# Antibody replacements against an acyl carrier protein

The target is an acyl carrier protein from Actinomycetes.

Target sequence (residues cited without a prefix): MAYSEKEILDGLAEIIDEIAGVPAAEVTPEKSFVDDLDIDSLSMVEIAVAAQDKFGVEIPDDQLKDLKTVQDVINYIQK

Starting antibody Fv (heavy chain H: and light chain L:, each numbered sequentially): VH: QVQLVQSGSELKKPGASVKVSCKASGYTFTRYPMHWVRQAPGQGLEWMGWINADTGEPTYADDFKGRFVFSLDTSVSTAYLQISSLKAEDTAVYYCAREGIFYDALKYWGQGTLVTVSS VL: DIVMTQSPLSLPVTPGEPASISCKSSQSLLKSDSGKNQLAWYLQKPGQSPQLLIYWGSKRLSGVPDRFSGSGSGTDFTLKISRVEAEDVGVYYCKQNYGLPAFGQGTKLEIK

Backbone model:
């Protein structure tokens, strides 16, 4: 089932809050995982695994490092 | 942020009906089932069942097959619990609850709705 | 049906002391396909809705103090509080999600 941008954003916000403790309201598309949300590399791996399971996508490690912002992940999931 | 806001308390006579609402916000309502949990005064939590928010198909625990009906209005992201032919033993707080995003445990809870049935 | 048995049902504790609550199921709660125990722990503080503490038997929910820990697998599960604080009073429930969900009877933790 295809996901809208809003559904992906809402799901990512919930995942990031659960795994990294960043309040879901702070997770907006323009935010950088490292610079804005202060998410470390171990948390980012866990977030990617949860996102893969939730949205039915694969995010290989070599592509994960190129996804800098929340919008980058949204775009990746929708491709 | 996920929120579940329930309707206010109800005082009813035996034989009446009640409809408790649970308005969801902060997520896509149809993507997650809604659970209902009962707690009679001074008693523990009882899982009543859940409703698939996409299909509208309910599943009831055995003790709640009959007078208890789950329903939805997806246009307003609201789940309902209807109890018909109310009995005194239906006096309880009724909670709606939603699972976490990647696990089945109930992370989000409504504030509860007290239904009092007395003659 | 999966029977969930909690013990003790009442647990008076001196502040600063540890507490331990047992939950046993009549069958294994370990889902072989995921490797996850379908067991969660909840706290209901006086006058409040239940709140999730631990899922998958041992995974602490974000924001839950690390003095709470869950352990066990299969049929035997334990919730431990390393040093009980006044805010920890309430009723603790385990709940299985392996089959049709069911709660344990609850354990009332209170300060003595």
């Amino acid at each position: 089932m295809a996901y809208s941008e809003k559904e992906i954003l809402d799901g990512l916000a919930e995942i990031i809050d659960e795994i990294a403790g960043v309040p879901a309201a702070e997770v907006t598309p323009e935010k950088s995982f490292v610079d804005d949300l202060d998410i470390d590399s171990l948390s980012m791996v866990e977030i990617a695994v949860a996102a893969q399971d939730k949205f039915g996508v694969e995010i290989p490690d070599d592509q994960l490092k190129d996804l800098k912002t929340v919008q980058d992940v949204i775009n990746y999931i929708q491709k | 942020q996920v929120q579940l806001v329930q309707s206010g308390s109800e005082l009813k006579k035996p034989g009446a009906s009640v409809k408790v609402s649970c308005k969801a916000s902060g997520y896509t309502f149809t993507r997650y089932p809604m659970h209902w949990v009962r707690q009679a005064p001074g008693q523990g939590l009882e899982w009543m069942g859940w409703i698939n928010a996409d299909t509208g198909e309910p599943t009831y625990a055995d003790d709640f097959k009959g007078r208890f009906v789950f329903s939805l209005d997806t246009s307003v992201s609201t789940a309902y619990l209807q109890i018909s032919s109310l009995k005194a033993e239906d006096t309880a707080v009724y909670y709606c609850a939603r699972e976490g995003i990647f696990y089945d445990a109930l992370k989000y809870w409504g504030q509860g709705t007290l239904v009092t049935v007395s003659s | 049906d999966i029977v969930m048995t909690q013990s003790p049902l009442s647990l008076p504790v001196t502040p600063g002391e540890p507490a331990s609550i047992s939950c046993k199921s009549s069958q294994s709660l370990l889902k072989s396909d995921s490797g996850k125990n379908q067991l969660a722990w909840y706290l209901q503080k006086p006058g409040q809705s239940p709140q999730l503490l631990i899922y998958w038997g041992s995974k602490r929910l974000s924001g839950v103090p690390d003095r709470f820990s869950g352990s066990g697998s299969g049929t035997d599960f334990t919730l431990k509080i390393s040093r009980v604080e006044a805010e920890d009073v309430g009723v603790y429930y385990c709940k299985q999600n392996y089959g049709l969900p069911a709660f344990g009877q609850g354990t009332k933790l209170e300060i003595k």

All structures and binding effects here are computed predictions, not experimental findings.

## H:T28K

Should H:T28K be considered a downgrade from the starting design, our initial reference?

Result: Yes, a large predicted downgrade. H:T28, in CDR-H1, rests against target E7. Lysine might seem a natural partner for that acid, but the candidate cannot be placed reliably on the target, so contacts do not explain the loss. The reference stands.

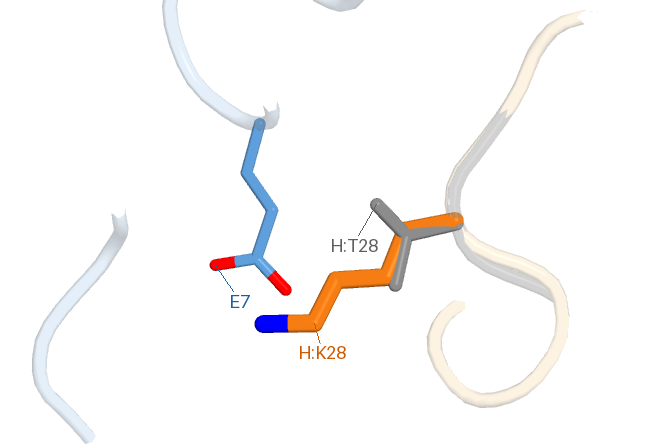
H:T28K overlaid on the reference pose near target E7, with the old side chain gray, the new one orange and target residues blue. The close-ups each come from a single predicted structure, whose polar contacts are dashed; a bond that most other predictions lack is treated as absent in the text.

## H:Y32K

Does the H:Y32K candidate bind less well than the reference?

Result: Yes, it is predicted to bind less well. H:Y32 hydrogen-bonds to target K54. A lysine here may repel K54, though the candidate's binding geometry is too uncertain to confirm this. Tyrosine stays.

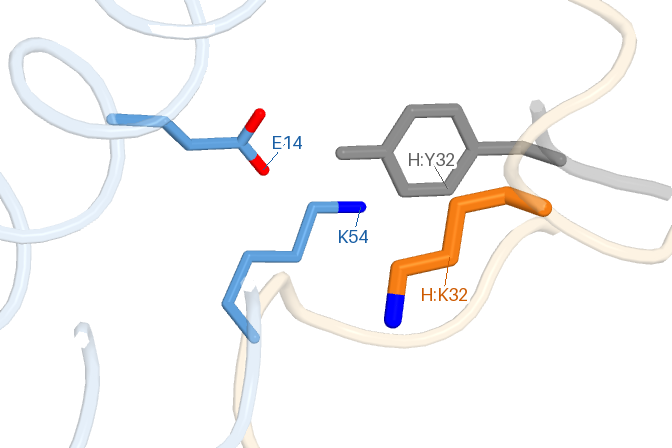
H:Y32K with target E14 and K54.

## H:K107R

What does H:K107R do to affinity?

Result: Nothing meaningful; predicted affinity holds steady. H:K107, in CDR-H3, forms a salt bridge with target E18. Arginine only grazes E18, and L:L61 loses its contact with that residue too. Keeping a positive charge near the acid may be enough. The reference is unchanged.

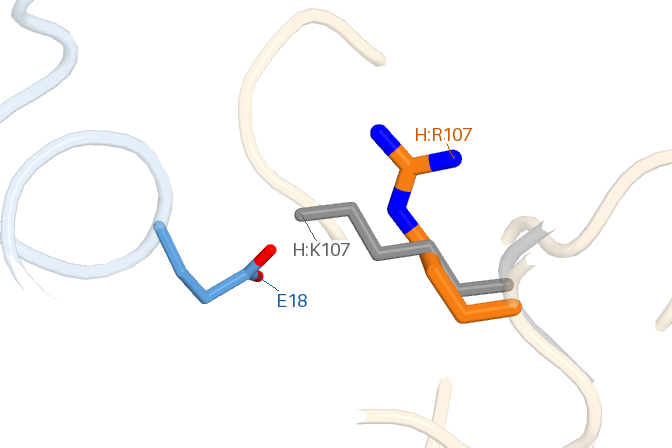
H:K107R with target E18.

## H:R31D/L:L61A

Is H:R31D/L:L61A deleterious to binding?

Result: No; it is predicted to be highly advantageous. H:R31 pairs with target E7, lies against Y3 and hydrogen-bonds to the A2 backbone. Aspartate trades all this for a salt bridge with K54.

In CDR-L2, shortening L:L61 removes its contact with E18, while neighboring L:S62 gains hydrogen bonds to the side chain and backbone of D17. H:I101 loses contact with G11. Either the new charge pair or the light-chain adjustment could explain the gain, and neither replacement is tested alone. This candidate becomes the reference.

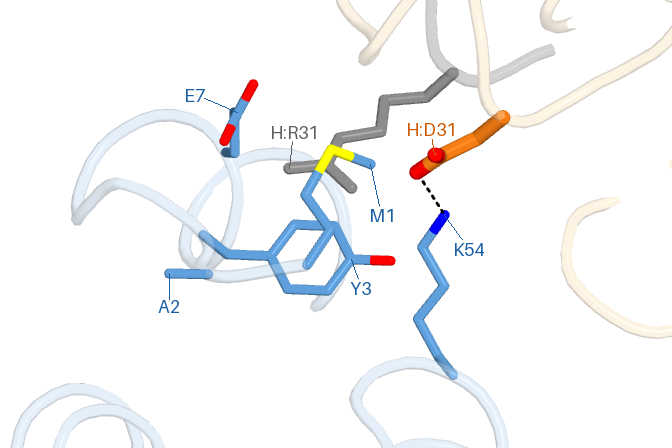
H:R31D with target M1, A2, Y3, E7 and K54.

## H:T28K with H:D31 and L:A61 in place

Does H:T28K improve or worsen binding in this setting?

Result: Neither; it looks neutral in the prediction. Threonine now only brushes target E7, whereas lysine lies against Y3 and E7, and H:D31 gains a hydrogen bond to Y3. Lysine may be tolerated this time because the nearby positive charge of H:R31 is gone. The replacement is not carried forward here.

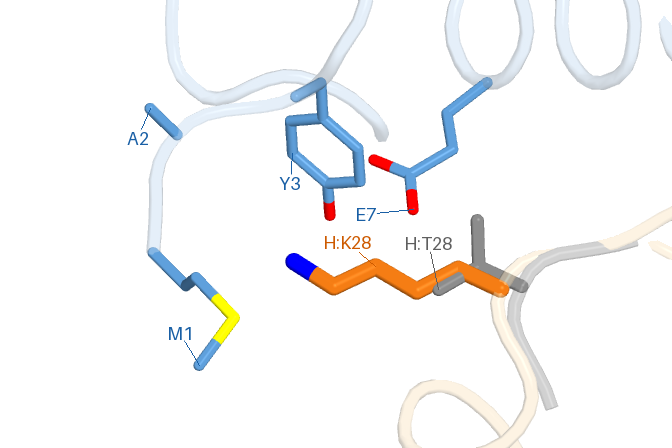
H:T28K with target M1, A2, Y3 and E7.

## H:F102L

Does H:F102L reduce affinity?

Result: No, predicted affinity increases. H:F102, in CDR-H3, sits against target E18, I19 and A50, and leucine keeps the E18 and I19 contacts. Elsewhere, H:V2 meets E14, H:T28 hydrogen-bonds to E7 and H:D31 to Y3, while H:I101 leaves K54. A smaller side chain that is still hydrophobic may let the surrounding loops settle better. This candidate becomes the reference.

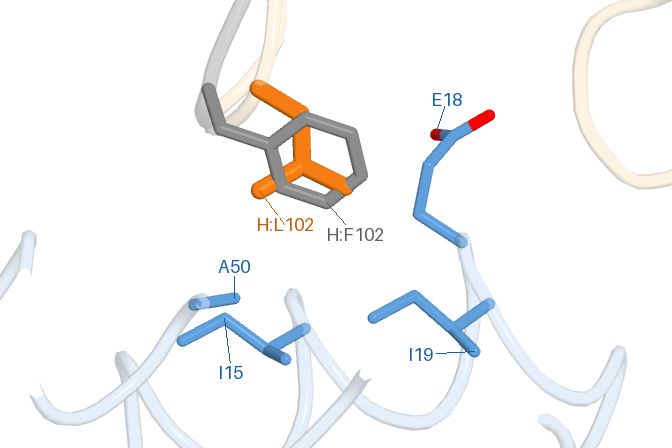
H:F102L with target I15, E18, I19 and A50.

## H:Y27A/H:T28D

Should H:Y27A/H:T28D count as a downgrade from the reference?

Result: Yes, a large computed downgrade. H:Y27 skims target D10 and E14, and alanine skims only E14. H:D28 gives up threonine's hydrogen bond to E7 and puts a negative charge beside that acid. Hydrogen bonds from H:D31 to Y3 and H:Y103 to E18 also disappear, although the CDR-H3 backbone gains bonds to E18. Repulsion is a plausible cause, but losing the H:Y27 ring may also unsettle the loop. Neither replacement is kept.

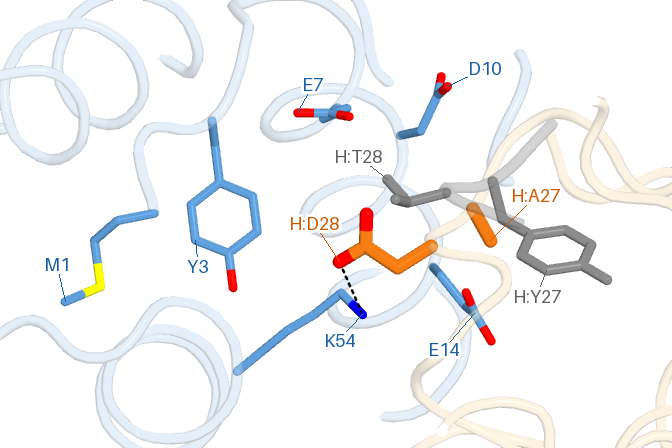
H:Y27A/H:T28D with target M1, Y3, E7, D10, E14 and K54.

## H:L102V

Does the H:L102V candidate bind less well than the reference?

Result: Yes, its modelled binding is weaker. Valine retains leucine's contacts with target E18 and I19, adds I15 and makes a backbone hydrogen bond to E18. H:I101 gains contacts too. However, H:D31 loses its hydrogen bond to Y3, and H:Y103 and L:S62 lose theirs to E18. The shorter side chain may draw this loop inward at a cost elsewhere. Leucine stays.

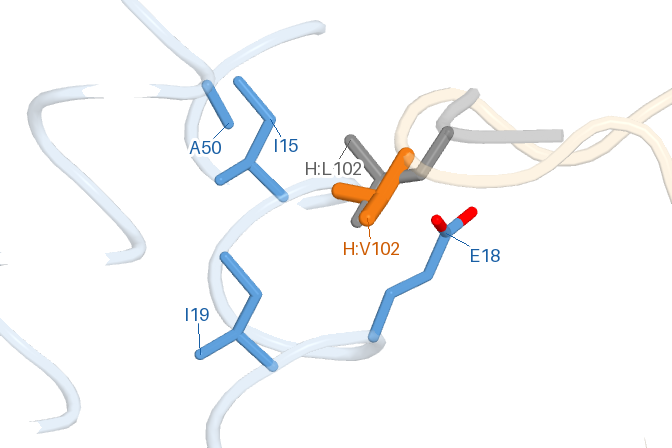
H:L102V with target I15, E18, I19 and A50.

## H:Y32F

What does H:Y32F do to affinity?

Result: It raises predicted affinity. Removing the hydroxyl ends the hydrogen bond to target K54 and leaves the ring in only faint contact. H:I101 regains its contact with K54, while H:T28 loses its hydrogen bond to E7. Together with the lysine candidate, this suggests that the position benefits from the ring more than from a polar tip. This candidate becomes the reference.

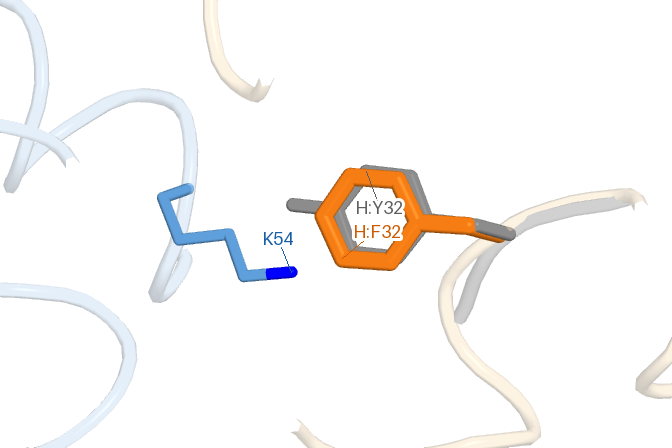
H:Y32F with target K54.

## L:S62R

Is L:S62R deleterious to binding?

Result: No, it is predicted to be neutral. Serine hydrogen-bonds to target D17 and, through its own backbone, to E18. Arginine forms a salt bridge with D17 and bonds to the D17 and G21 backbones, but lets go of E18, and H:V2 loses contact with E14. Gains and losses appear to cancel, and the reference keeps serine.

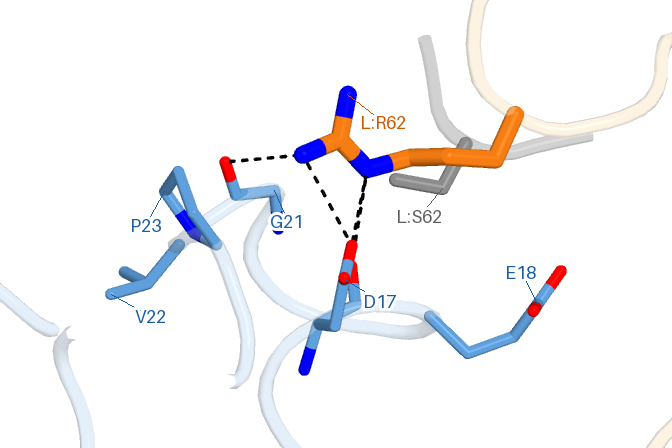
L:S62R with target D17, E18, G21, V22 and P23.

## H:I101N

Does H:I101N improve or worsen binding?

Result: It greatly worsens predicted binding. H:I101 nestles among target G11, E14, I15 and K54. With asparagine, no dependable bound arrangement emerges. A polar amide probably suits this patch poorly, since even glutamate and lysine offer nonpolar stems for packing. Isoleucine stays.

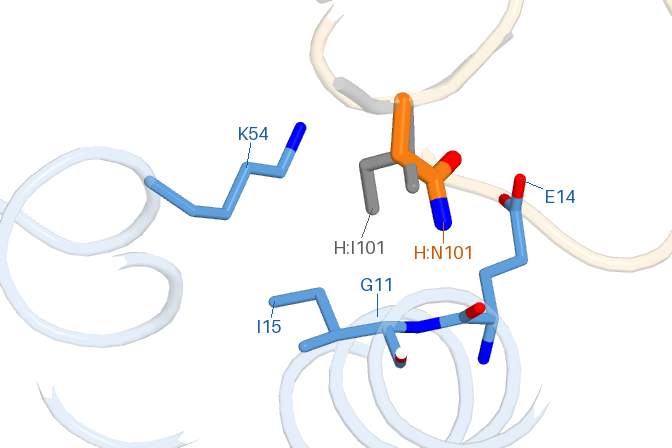
H:I101N overlaid on the reference pose, with target G11, E14, I15 and K54.

## H:T28K/H:P33K

Does H:T28K/H:P33K reduce affinity?

Result: No, computed affinity increases. H:K28 keeps threonine's contact with target E7 and adds Y3, while neither H:P33 nor H:K33 touches the target consistently. H:D31 settles against Y3, and H:I101 gains packing and a backbone hydrogen bond with E18. H:Y103 and L:S62 lose hydrogen bonds.

Since H:T28K alone is neutral on an earlier reference, replacing proline may help by reshaping the loop, but no candidate isolates that effect. The pair is carried forward into the reference.

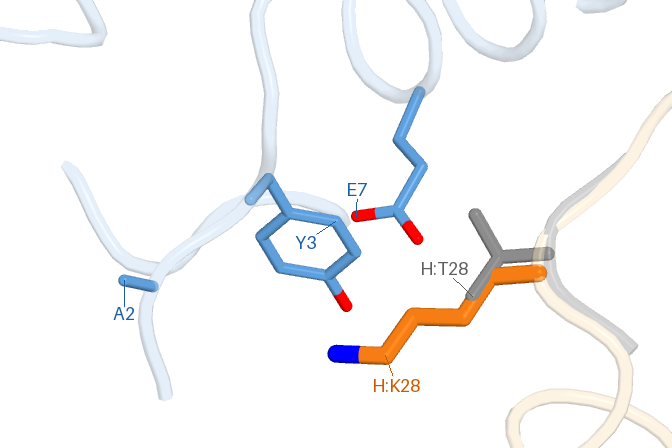
H:T28K with target A2, Y3 and E7.

## H:D31Y/H:I101Y

Is H:D31Y/H:I101Y a downgrade from the reference?

Result: Yes, a predicted downgrade. H:Y31 hydrogen-bonds to target E7 but forfeits aspartate's salt bridge with K54 and its contacts with Y3. H:Y101 keeps most of isoleucine's packing and adds a backbone hydrogen bond with K54. H:K28 exchanges its Y3 contact for a salt bridge with E7, and H:Y108 no longer rests against E14. The lost K54 charge pair or the added bulk could be responsible. Both replacements are dropped.

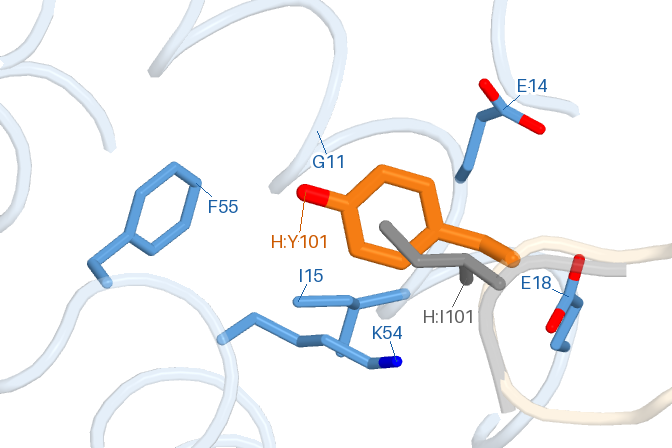
H:I101Y with target G11, E14, I15, E18, K54 and F55.

## H:F32I/H:L102N

Does the H:F32I/H:L102N candidate bind less well than the reference?

Result: Yes, it is expected to bind far less well. H:I32, like phenylalanine, only grazes target K54. H:N102 hydrogen-bonds to E18 but loses leucine's packing against I15, E18, I19 and A50. Losing that hydrophobic contact is a likely cause, although removing the H:F32 ring may contribute. The reference stands.

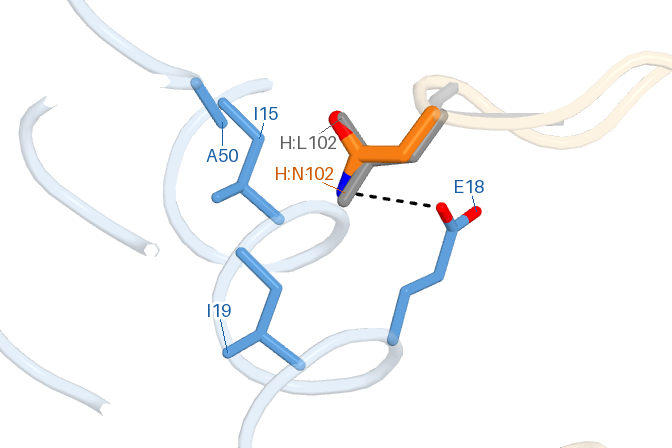
H:L102N with target I15, E18, I19 and A50.

## H:Y108R

What does H:Y108R do to affinity?

Result: It lowers predicted affinity. H:Y108 lies against target E14 and hydrogen-bonds to it. Arginine makes no lasting target contact despite its complementary charge. E14 already pairs with H:R98, so the ring and hydroxyl may be more useful than another cation. Tyrosine stays.

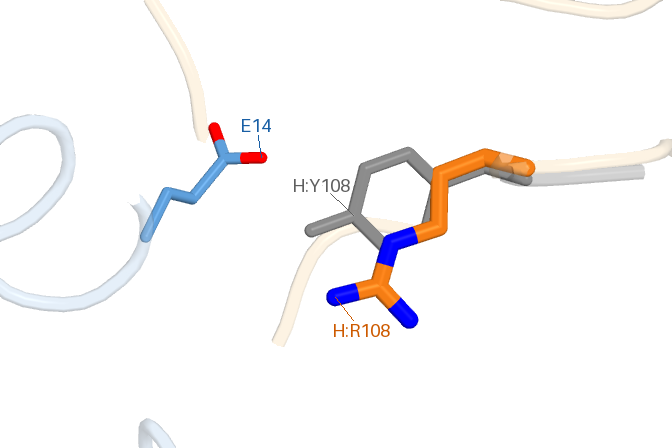
H:Y108R with target E14.

## The resulting design

The best design overall carries H:T28K/H:R31D/H:Y32F/H:P33K/H:F102L/L:L61A and is predicted to bind far better than the starting antibody, through a confidently modelled interface.

Final sequence: VH: QVQLVQSGSELKKPGASVKVSCKASGYKFTDFKMHWVRQAPGQGLEWMGWINADTGEPTYADDFKGRFVFSLDTSVSTAYLQISSLKAEDTAVYYCAREGILYDALKYWGQGTLVTVSS VL: DIVMTQSPLSLPVTPGEPASISCKSSQSLLKSDSGKNQLAWYLQKPGQSPQLLIYWGSKRASGVPDRFSGSGSGTDFTLKISRVEAEDVGVYYCKQNYGLPAFGQGTKLEIK

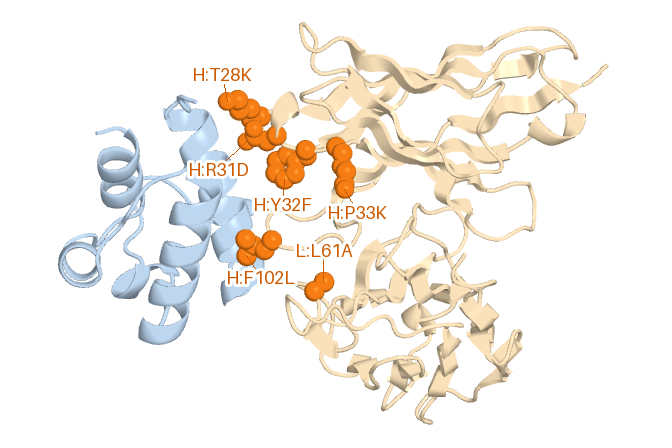
The whole final complex, with the target pale blue, the binder pale orange and side chains that differ from the start as orange spheres.

## What this target wants from a binder

The predictions favor a hydrophobic center in CDR-H3: H:I101 against target G11, E14, I15 and K54, and H:L102 against I15, E18, I19 and A50. At H:102, leucine fares better than either phenylalanine or valine.

Around that center, the favored design meets target E14 with H:R98 and H:Y108, D17 and E18 with H:K107, and D17 with L:S62. Arginine is tolerated at H:107 and L:62 without benefit. In CDR-H1, the predictions favor phenylalanine at H:32. They also favor H:D31 facing K54, adopted with L:A61, and H:K28 beside Y3 and E7, adopted with H:K33.

They disfavor asparagine at H:101, lysine at H:32 and arginine at H:108. Paired replacements also cast doubt on a polar H:102, an acid at H:28 beside E7, and tyrosines at H:31 and H:101. Judge each choice in its setting: H:T28K is predicted to be very costly in the starting antibody, yet it belongs to the best design.